# Substitutions in a minibinder against a polymerase beta nucleotidyltransferase domain-containing protein

The target is a polymerase beta nucleotidyltransferase domain-containing protein from Gammaproteobacteria.

Target sequence: MIINLDKISPLNHEVISFFEELANNPKVEELIVFGSRACGDYDTYSDVDLAVVAPTFTKAEWVMLYAQAIHDIRTVLKISIVNYVSNPERLKKRIRQNGVVIYES

Starting binder sequence: SERLEERLEAIVDAGVDLLEDIKEGKISINDPDVKRFVKLVVKFYKEALGVDSIEGVVALVKSKIAAALKDGDDDMLDDLLDSVAAEQ

In silico complex, binder last:
Amino acid sequence: MIINLDKISPLNHEVISFFEELANNPKVEELIVFGSRACGDYDTYSDVDLAVVAPTFTKAEWVMLYAQAIHDIRTVLKISIVNYVSNPERLKKRIRQNGVVIYES
Amino acid sequence: SERLEERLEAIVDAGVDLLEDIKEGKISINDPDVKRFVKLVVKFYKEALGVDSIEGVVALVKSKIAAALKDGDDDMLDDLLDSVAAEQ
Repeated sequence: MIINLDKISPLNHEVISFFEELANNPKVEELIVFGSRACGDYDTYSDVDLAVVAPTFTKAEWVMLYAQAIHDIRTVLKISIVNYVSNPERLKKRIRQNGVVIYES
Repeated sequence: SERLEERLEAIVDAGVDLLEDIKEGKISINDPDVKRFVKLVVKFYKEALGVDSIEGVVALVKSKIAAALKDGDDDMLDDLLDSVAAEQ
């Protein structure tokens, strides 16, 4: 798996390691960074907004991923992780329009 | 410390829909993913509190889950949490 961070503001190692773990999951199809870090409007403490595209995740699989992420990412940054397919079409469109795809399976 | 509590409550809230499926019979209480989720929550709260005792942590986790589920005293929660505590 290859995560492309070329268009994303620099991230700390813990966040990058988490993204790599997600990309190792065979059910994860895409990872999309959106919000301020995707558009270059950031500082050291800017939020990290990530959309996970995994259409075949069960509810339990999503909850396990989310809980582990909240536990493992022990940074001062606020991390927001969303289940892409569970969002309304309007929000999915916004994520696609404003986000940077950093991983595709 | 406030961010830690917010994180723990967010984890509990994330699991509410899953736990409601158990109450409705859509998922078995013995489902391996359900047990793993509850074990993870108990582990995270125990780490956050820095305590050796599992019983106090289980009671706290039950209280948080019950508050999130809006009915507070389900025998299902007791069985699930007792099972997780026994495996420690």

All structures and binding effects here are computed predictions, and none has been measured.

## F44T

Following F44T, predicted binding to the target is enhanced. On binder helix 2, F44 lies against the target's A67 and H71, while the smaller threonine keeps only H71. Elsewhere, binder L18 gains the target's V63 and binder D33 approaches the like-charged target E61, while binder R7 loses a backbone hydrogen bond and I11 loses a contact. Removing the ring may let the helices settle differently. This variant becomes the parent.

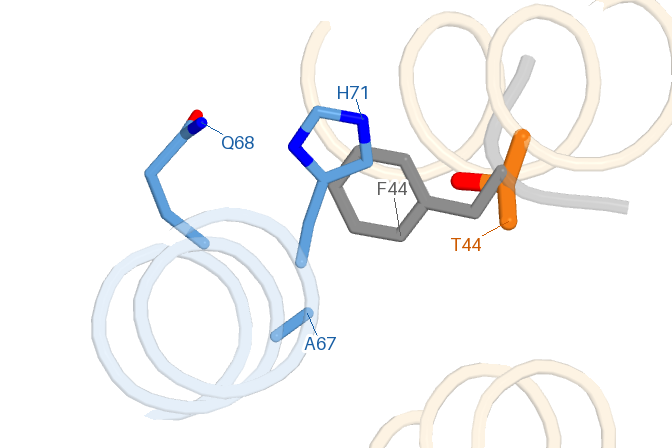
F44T beside target A67, Q68 and H71, with the old side chain gray, the new one orange and target residues blue. Here and below, any dashes link polar atoms that lie close in one sampled model; the description keeps to bonds found in a majority of the models.

## L40K

Relative to the parent, L40K is predicted to bind far worse. Binder L40, on helix 2, nestles among the target's M64, A67, Q68 and H71. With lysine, no reliable bound arrangement emerges, plausibly because a charged tip is costly to place on this partly nonpolar patch. Leucine stays.

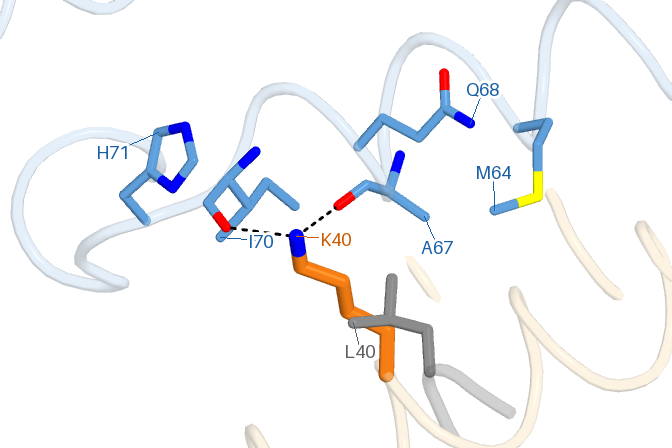
L40K with target M64, A67, Q68, I70 and H71.

## E47K

E47K on the target: a large predicted impairment. The binder's E47, on helix 2, hydrogen bonds to target H71, and the lysine variant cannot be placed with confidence. Lysine cannot accept a hydrogen bond and may also repel target R74, which forms a salt bridge with E47 in the starting design.

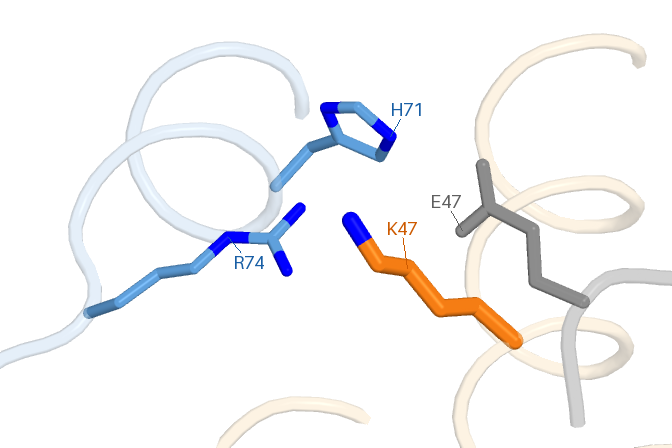
E47K with target H71 and R74.

## R36L+E47M

Following R36L+E47M, modelled binding is sharply reduced. In the parent's helix 2, R36 rests against target M64 and E47 bonds to target H71. Both replacements are nonpolar, and the complex becomes uncertain. Losing the glutamate's hydrogen bond is a reasonable suspect, but the two effects cannot be separated.

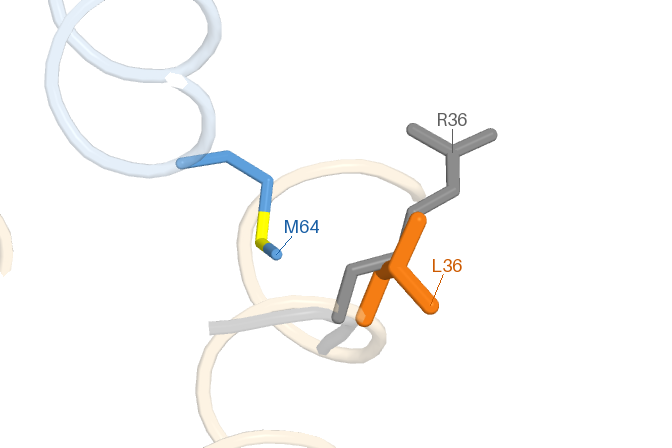
R36L near target M64, with the variant laid onto the parent's pose.

## E47Y

Compared with the parent, E47Y is expected to bind far worse. Tyrosine could in principle hydrogen bond to target H71 as glutamate does, yet no dependable binding mode appears. The glutamate's charge or shape seems to matter in this parent.

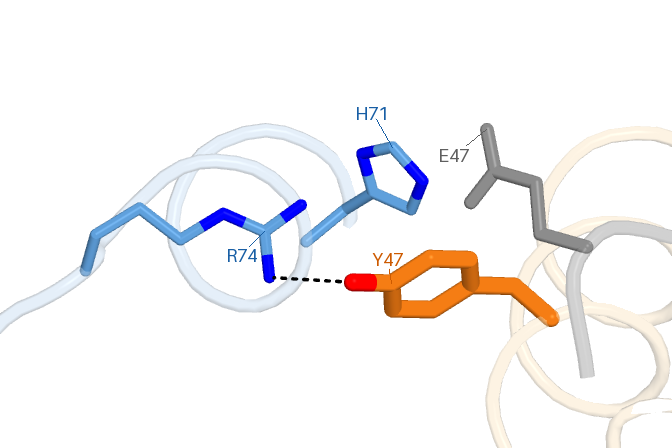
E47Y with target H71 and R74.

## L40V

For L40V, the prediction is a large impairment. Valine remains hydrophobic, but the variant has no convincing position on the target. Being shorter, it probably cannot span target M64, A67, Q68 and H71 as leucine does, and its beta branching is less suited to a helix.

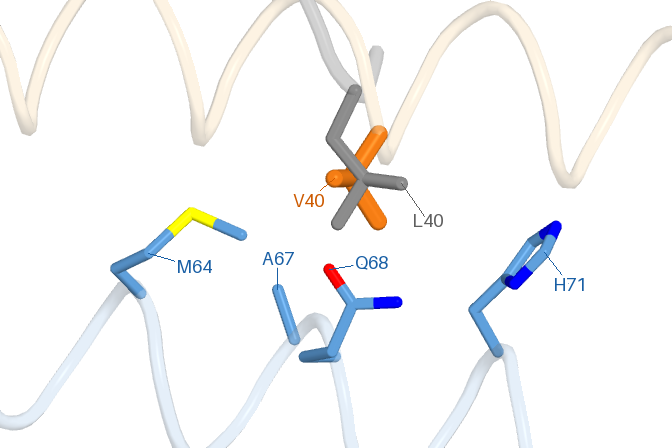
L40V with target M64, A67, Q68 and H71.

## D21E

Following D21E, computed binding drops steeply. D21, on binder helix 1, forms a salt bridge with target K59. Glutamate keeps the charge and adds just one methylene, yet the bound arrangement becomes unreliable. The bridge may need a particular reach, though the contacts do not explain so large a loss.

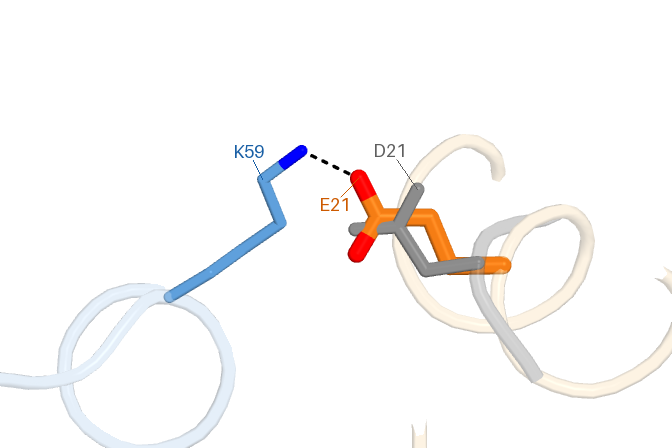
D21E with target K59.

## R7K+A10R

Relative to the parent, R7K+A10R is predicted to bind better. Both positions lie on binder helix 1. R7 touches target I70 and sits against the like-charged R74, whereas K7 keeps I70 and hydrogen bonds to the target backbone at I70, H71 and I73. Binder R10 retains alanine's contact with target I70 and reaches far enough to bond to the backbone of I79. Binder I11 also regains target A67.

Less repulsion and new bonds to backbone carbonyls could both help, but neither substitution can be credited alone. Both join F44T in the parent.

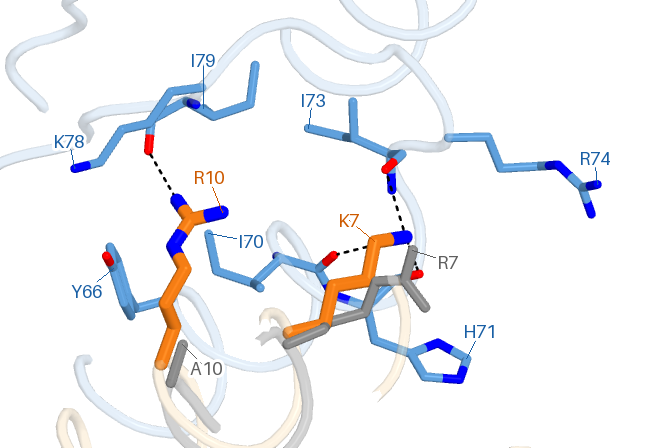
R7K+A10R with target Y66, I70, H71, I73, R74, K78 and I79.

## A14R

A14R on the target: a severe predicted impairment. The methyl group of A14, on binder helix 1, sits against target Y66. Arginine leaves no trustworthy complex, most likely because a long, charged side chain does not fit where the helices approach so closely.

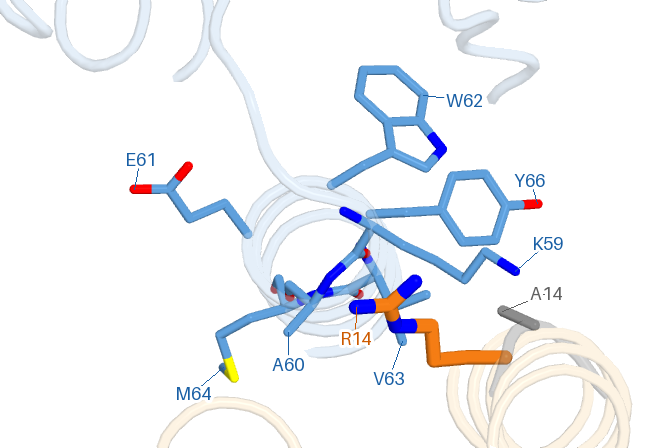
A14R laid onto the parent's pose, with target K59, A60, E61, W62, V63, M64 and Y66.

## L40K on the F44T+R7K+A10R parent

Following L40K in this background, predicted binding is again greatly reduced. This time there is a pose to inspect: lysine keeps target A67 and forms a salt bridge with D72, but gives up leucine's contacts with M64 and H71. Binder K7 loses its bonds to the target backbone at I70 and I73, and binder L18 loses target V63. The salt bridge apparently cannot pay for the lost packing.

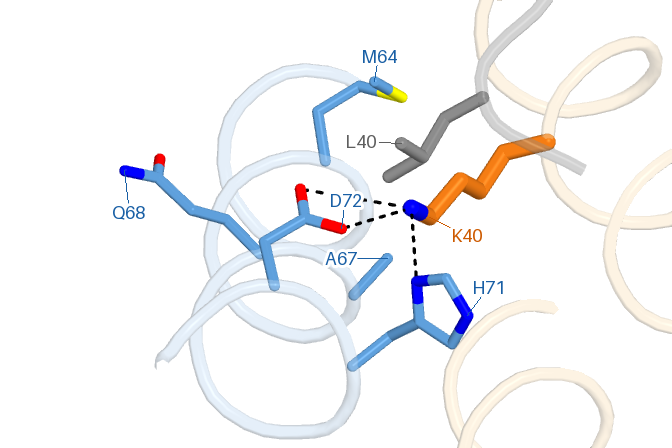
L40K with target M64, A67, Q68, H71 and D72.

## L40E+E47D

Against the parent, L40E+E47D is expected to bind far worse, and its placement is uncertain. Glutamate puts a negative charge where leucine covers target M64, A67 and H71, not far from the acidic D72. The shorter aspartate may also miss E47's hydrogen bond to target H71. Either or both could be responsible.

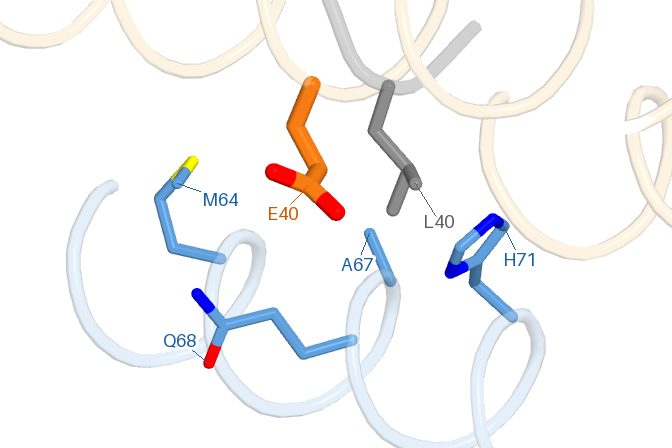
L40E with target M64, A67, Q68 and H71.

## D17H

D17H on the target: a predicted wash. On binder helix 1, aspartate and histidine alike only graze target K59, although binder D21 loses its packing against that lysine. Such a marginal contact probably leaves little to gain or lose, and the parent keeps D17.

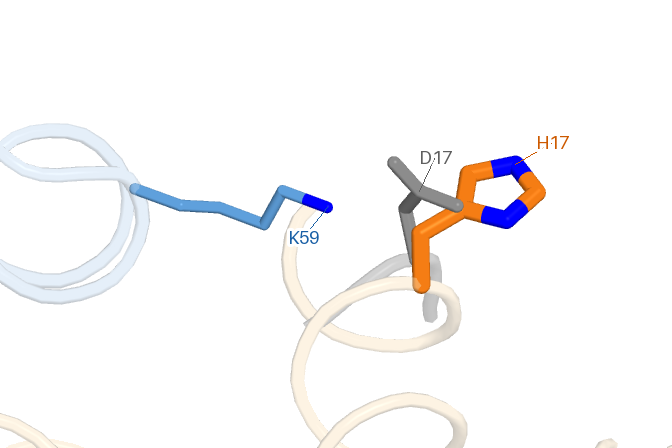
D17H with target K59.

## L40Y

Following L40Y, modelled binding is enhanced. Tyrosine keeps leucine's contacts with target M64 and A67, trades H71 for Q68 and D72, and hydrogen bonds to D72. Binder Y45 now meets target H71 and hydrogen bonds to it. The ring plausibly preserves the nonpolar coverage that lysine sacrifices while still bringing a polar tip to the target's aspartate.

Binder K7 and L18 lose the same contacts as with L40K, so those losses alone are unlikely to explain that variant's result. L40Y is carried forward.

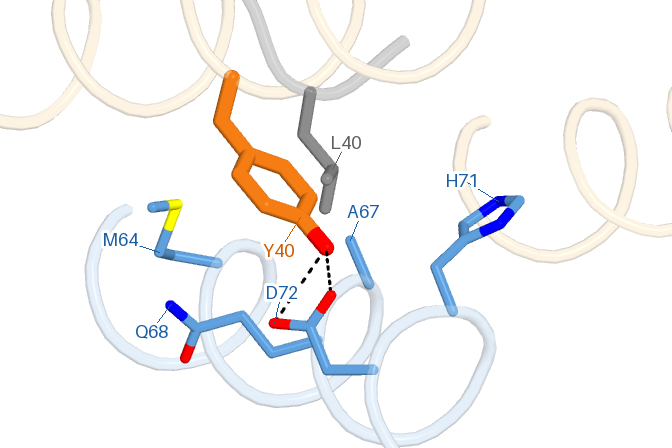
L40Y with target M64, A67, Q68, H71 and D72.

## I11L+E87D

Relative to the parent, I11L+E87D is predicted to bind far worse. On binder helix 1, I11 contacts target A67 and I70, while leucine contacts A67 and H71. Binder D17 and D21 stop packing against target K59, and new contacts from binder E2, I27 and D33 suggest a shifted fit. Position 87, on binder helix 4, makes no lasting target contact with either side chain. That makes I11L the likelier cause, though it is not tested alone.

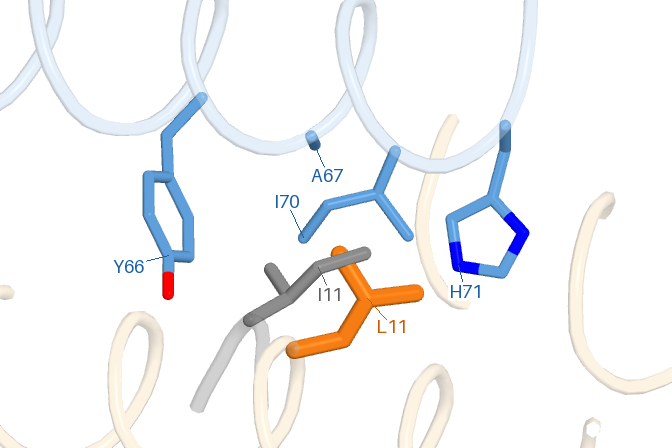
I11L with target Y66, A67, I70 and H71.

## R36E

For R36E, the prediction is an improvement. Both side chains only brush target M64 from binder helix 2, and no other contact changes, so the contacts do not explain the gain. Longer-range electrostatics or an effect within the binder is possible. E36 enters the parent.

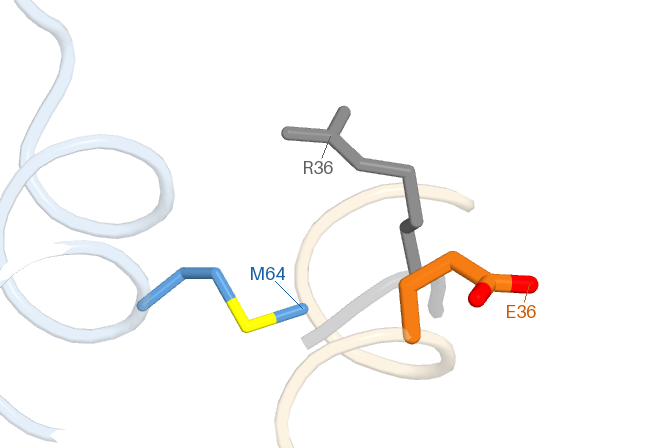
R36E with target M64.

## R10S

Following R10S, computed binding is much reduced, with no well-defined complex. In this parent, binder R10 lies along target I70, despite the like charge of target K78 nearby. Alanine also touches I70 in earlier designs, so the trouble may be serine's polarity and weaker helix preference as much as its size.

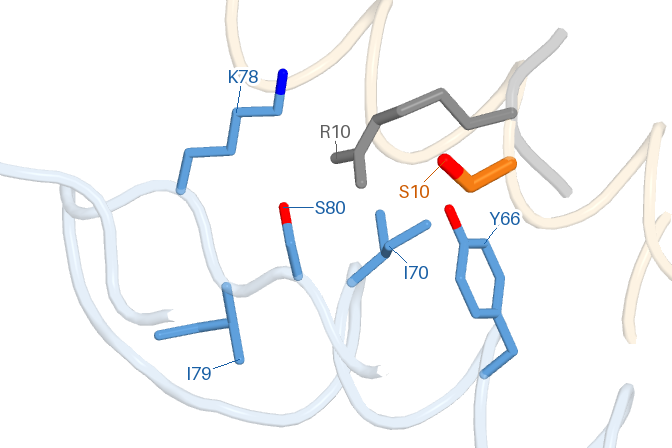
R10S laid onto the parent's pose, with target Y66, I70, K78, I79 and S80.

## I11S+D17R

Compared with the parent, I11S+D17R is expected to bind far worse, and it cannot be reliably positioned. Serine removes the hydrophobic bulk that binder I11 sets against target A67 and I70. Arginine puts a positive charge where binder D17 meets target K59. Both look unfavorable, and their shares of the loss are unknown.

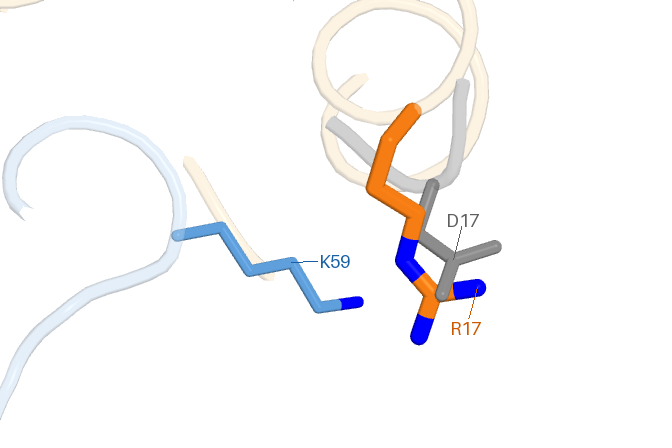
D17R near target K59, with the variant laid onto the parent's pose.

## E36M

E36M on the target: a large predicted impairment. Methionine settles against target M64, which glutamate hardly reaches, and binder R10 gains hydrogen bonds to target Y66 and the backbone of I79. These added contacts do not explain the loss, which is a good reason not to judge a variant by contacts alone. E36 stays.

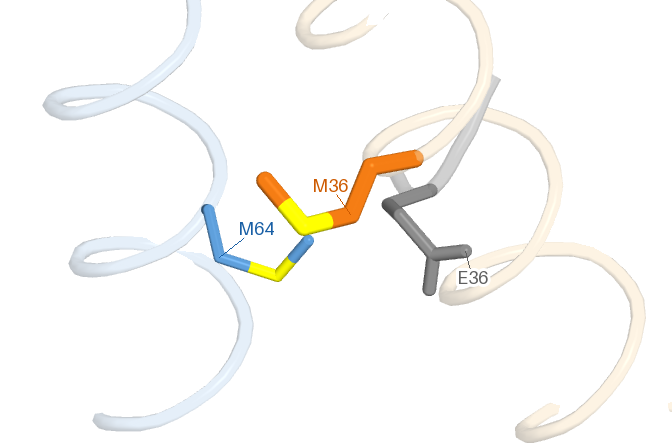
E36M with target M64.

## The resulting design and what the target favors

The best design is R7K+A10R+R36E+L40Y+F44T. It is predicted to bind far better than the start, with a confidently modelled interface.

Final sequence: SERLEEKLERIVDAGVDLLEDIKEGKISINDPDVKEFVKYVVKTYKEALGVDSIEGVVALVKSKIAAALKDGDDDMLDDLLDSVAAEQ

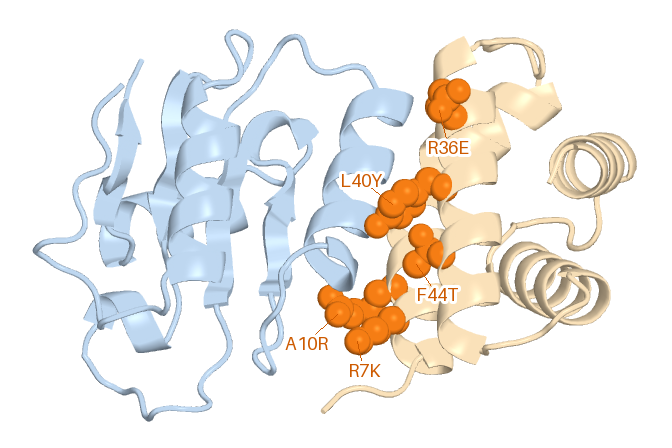
The whole final complex, with the target pale blue, the binder pale orange and side chains that differ from the start as orange spheres.

The predictions favor two binder helices laid along the target helix that runs from K59 to D72, with a closely fitted nonpolar center. Binder I11 covers target A67 and I70, the small A14 faces Y66, L18 meets K59 and A60, and F37 covers V63 and M64. At binder position 40, tyrosine does best of those tried, combining broad packing with a hydrogen bond to target D72. Threonine is preferred to phenylalanine at binder position 44, where it shares target H71 with binder Y45.

Around that center, the predictions favor binder K7 and R10 against target I70, and binder D21 paired with target K59. Glutamate is preferred at binder position 36, for unclear reasons. Binder E47 is worth keeping too: every variant replacing it fares far worse in earlier parents, although it is not among the final contacts.

The predictions argue against arginine at binder position 14, lysine or valine at 40, serine at 10 and methionine at 36. Changes at I11 look risky, though they appear only in pairs. Even a conservative substitution such as D21E can be costly, and an extra salt bridge or hydrogen bond does not guarantee better predicted binding.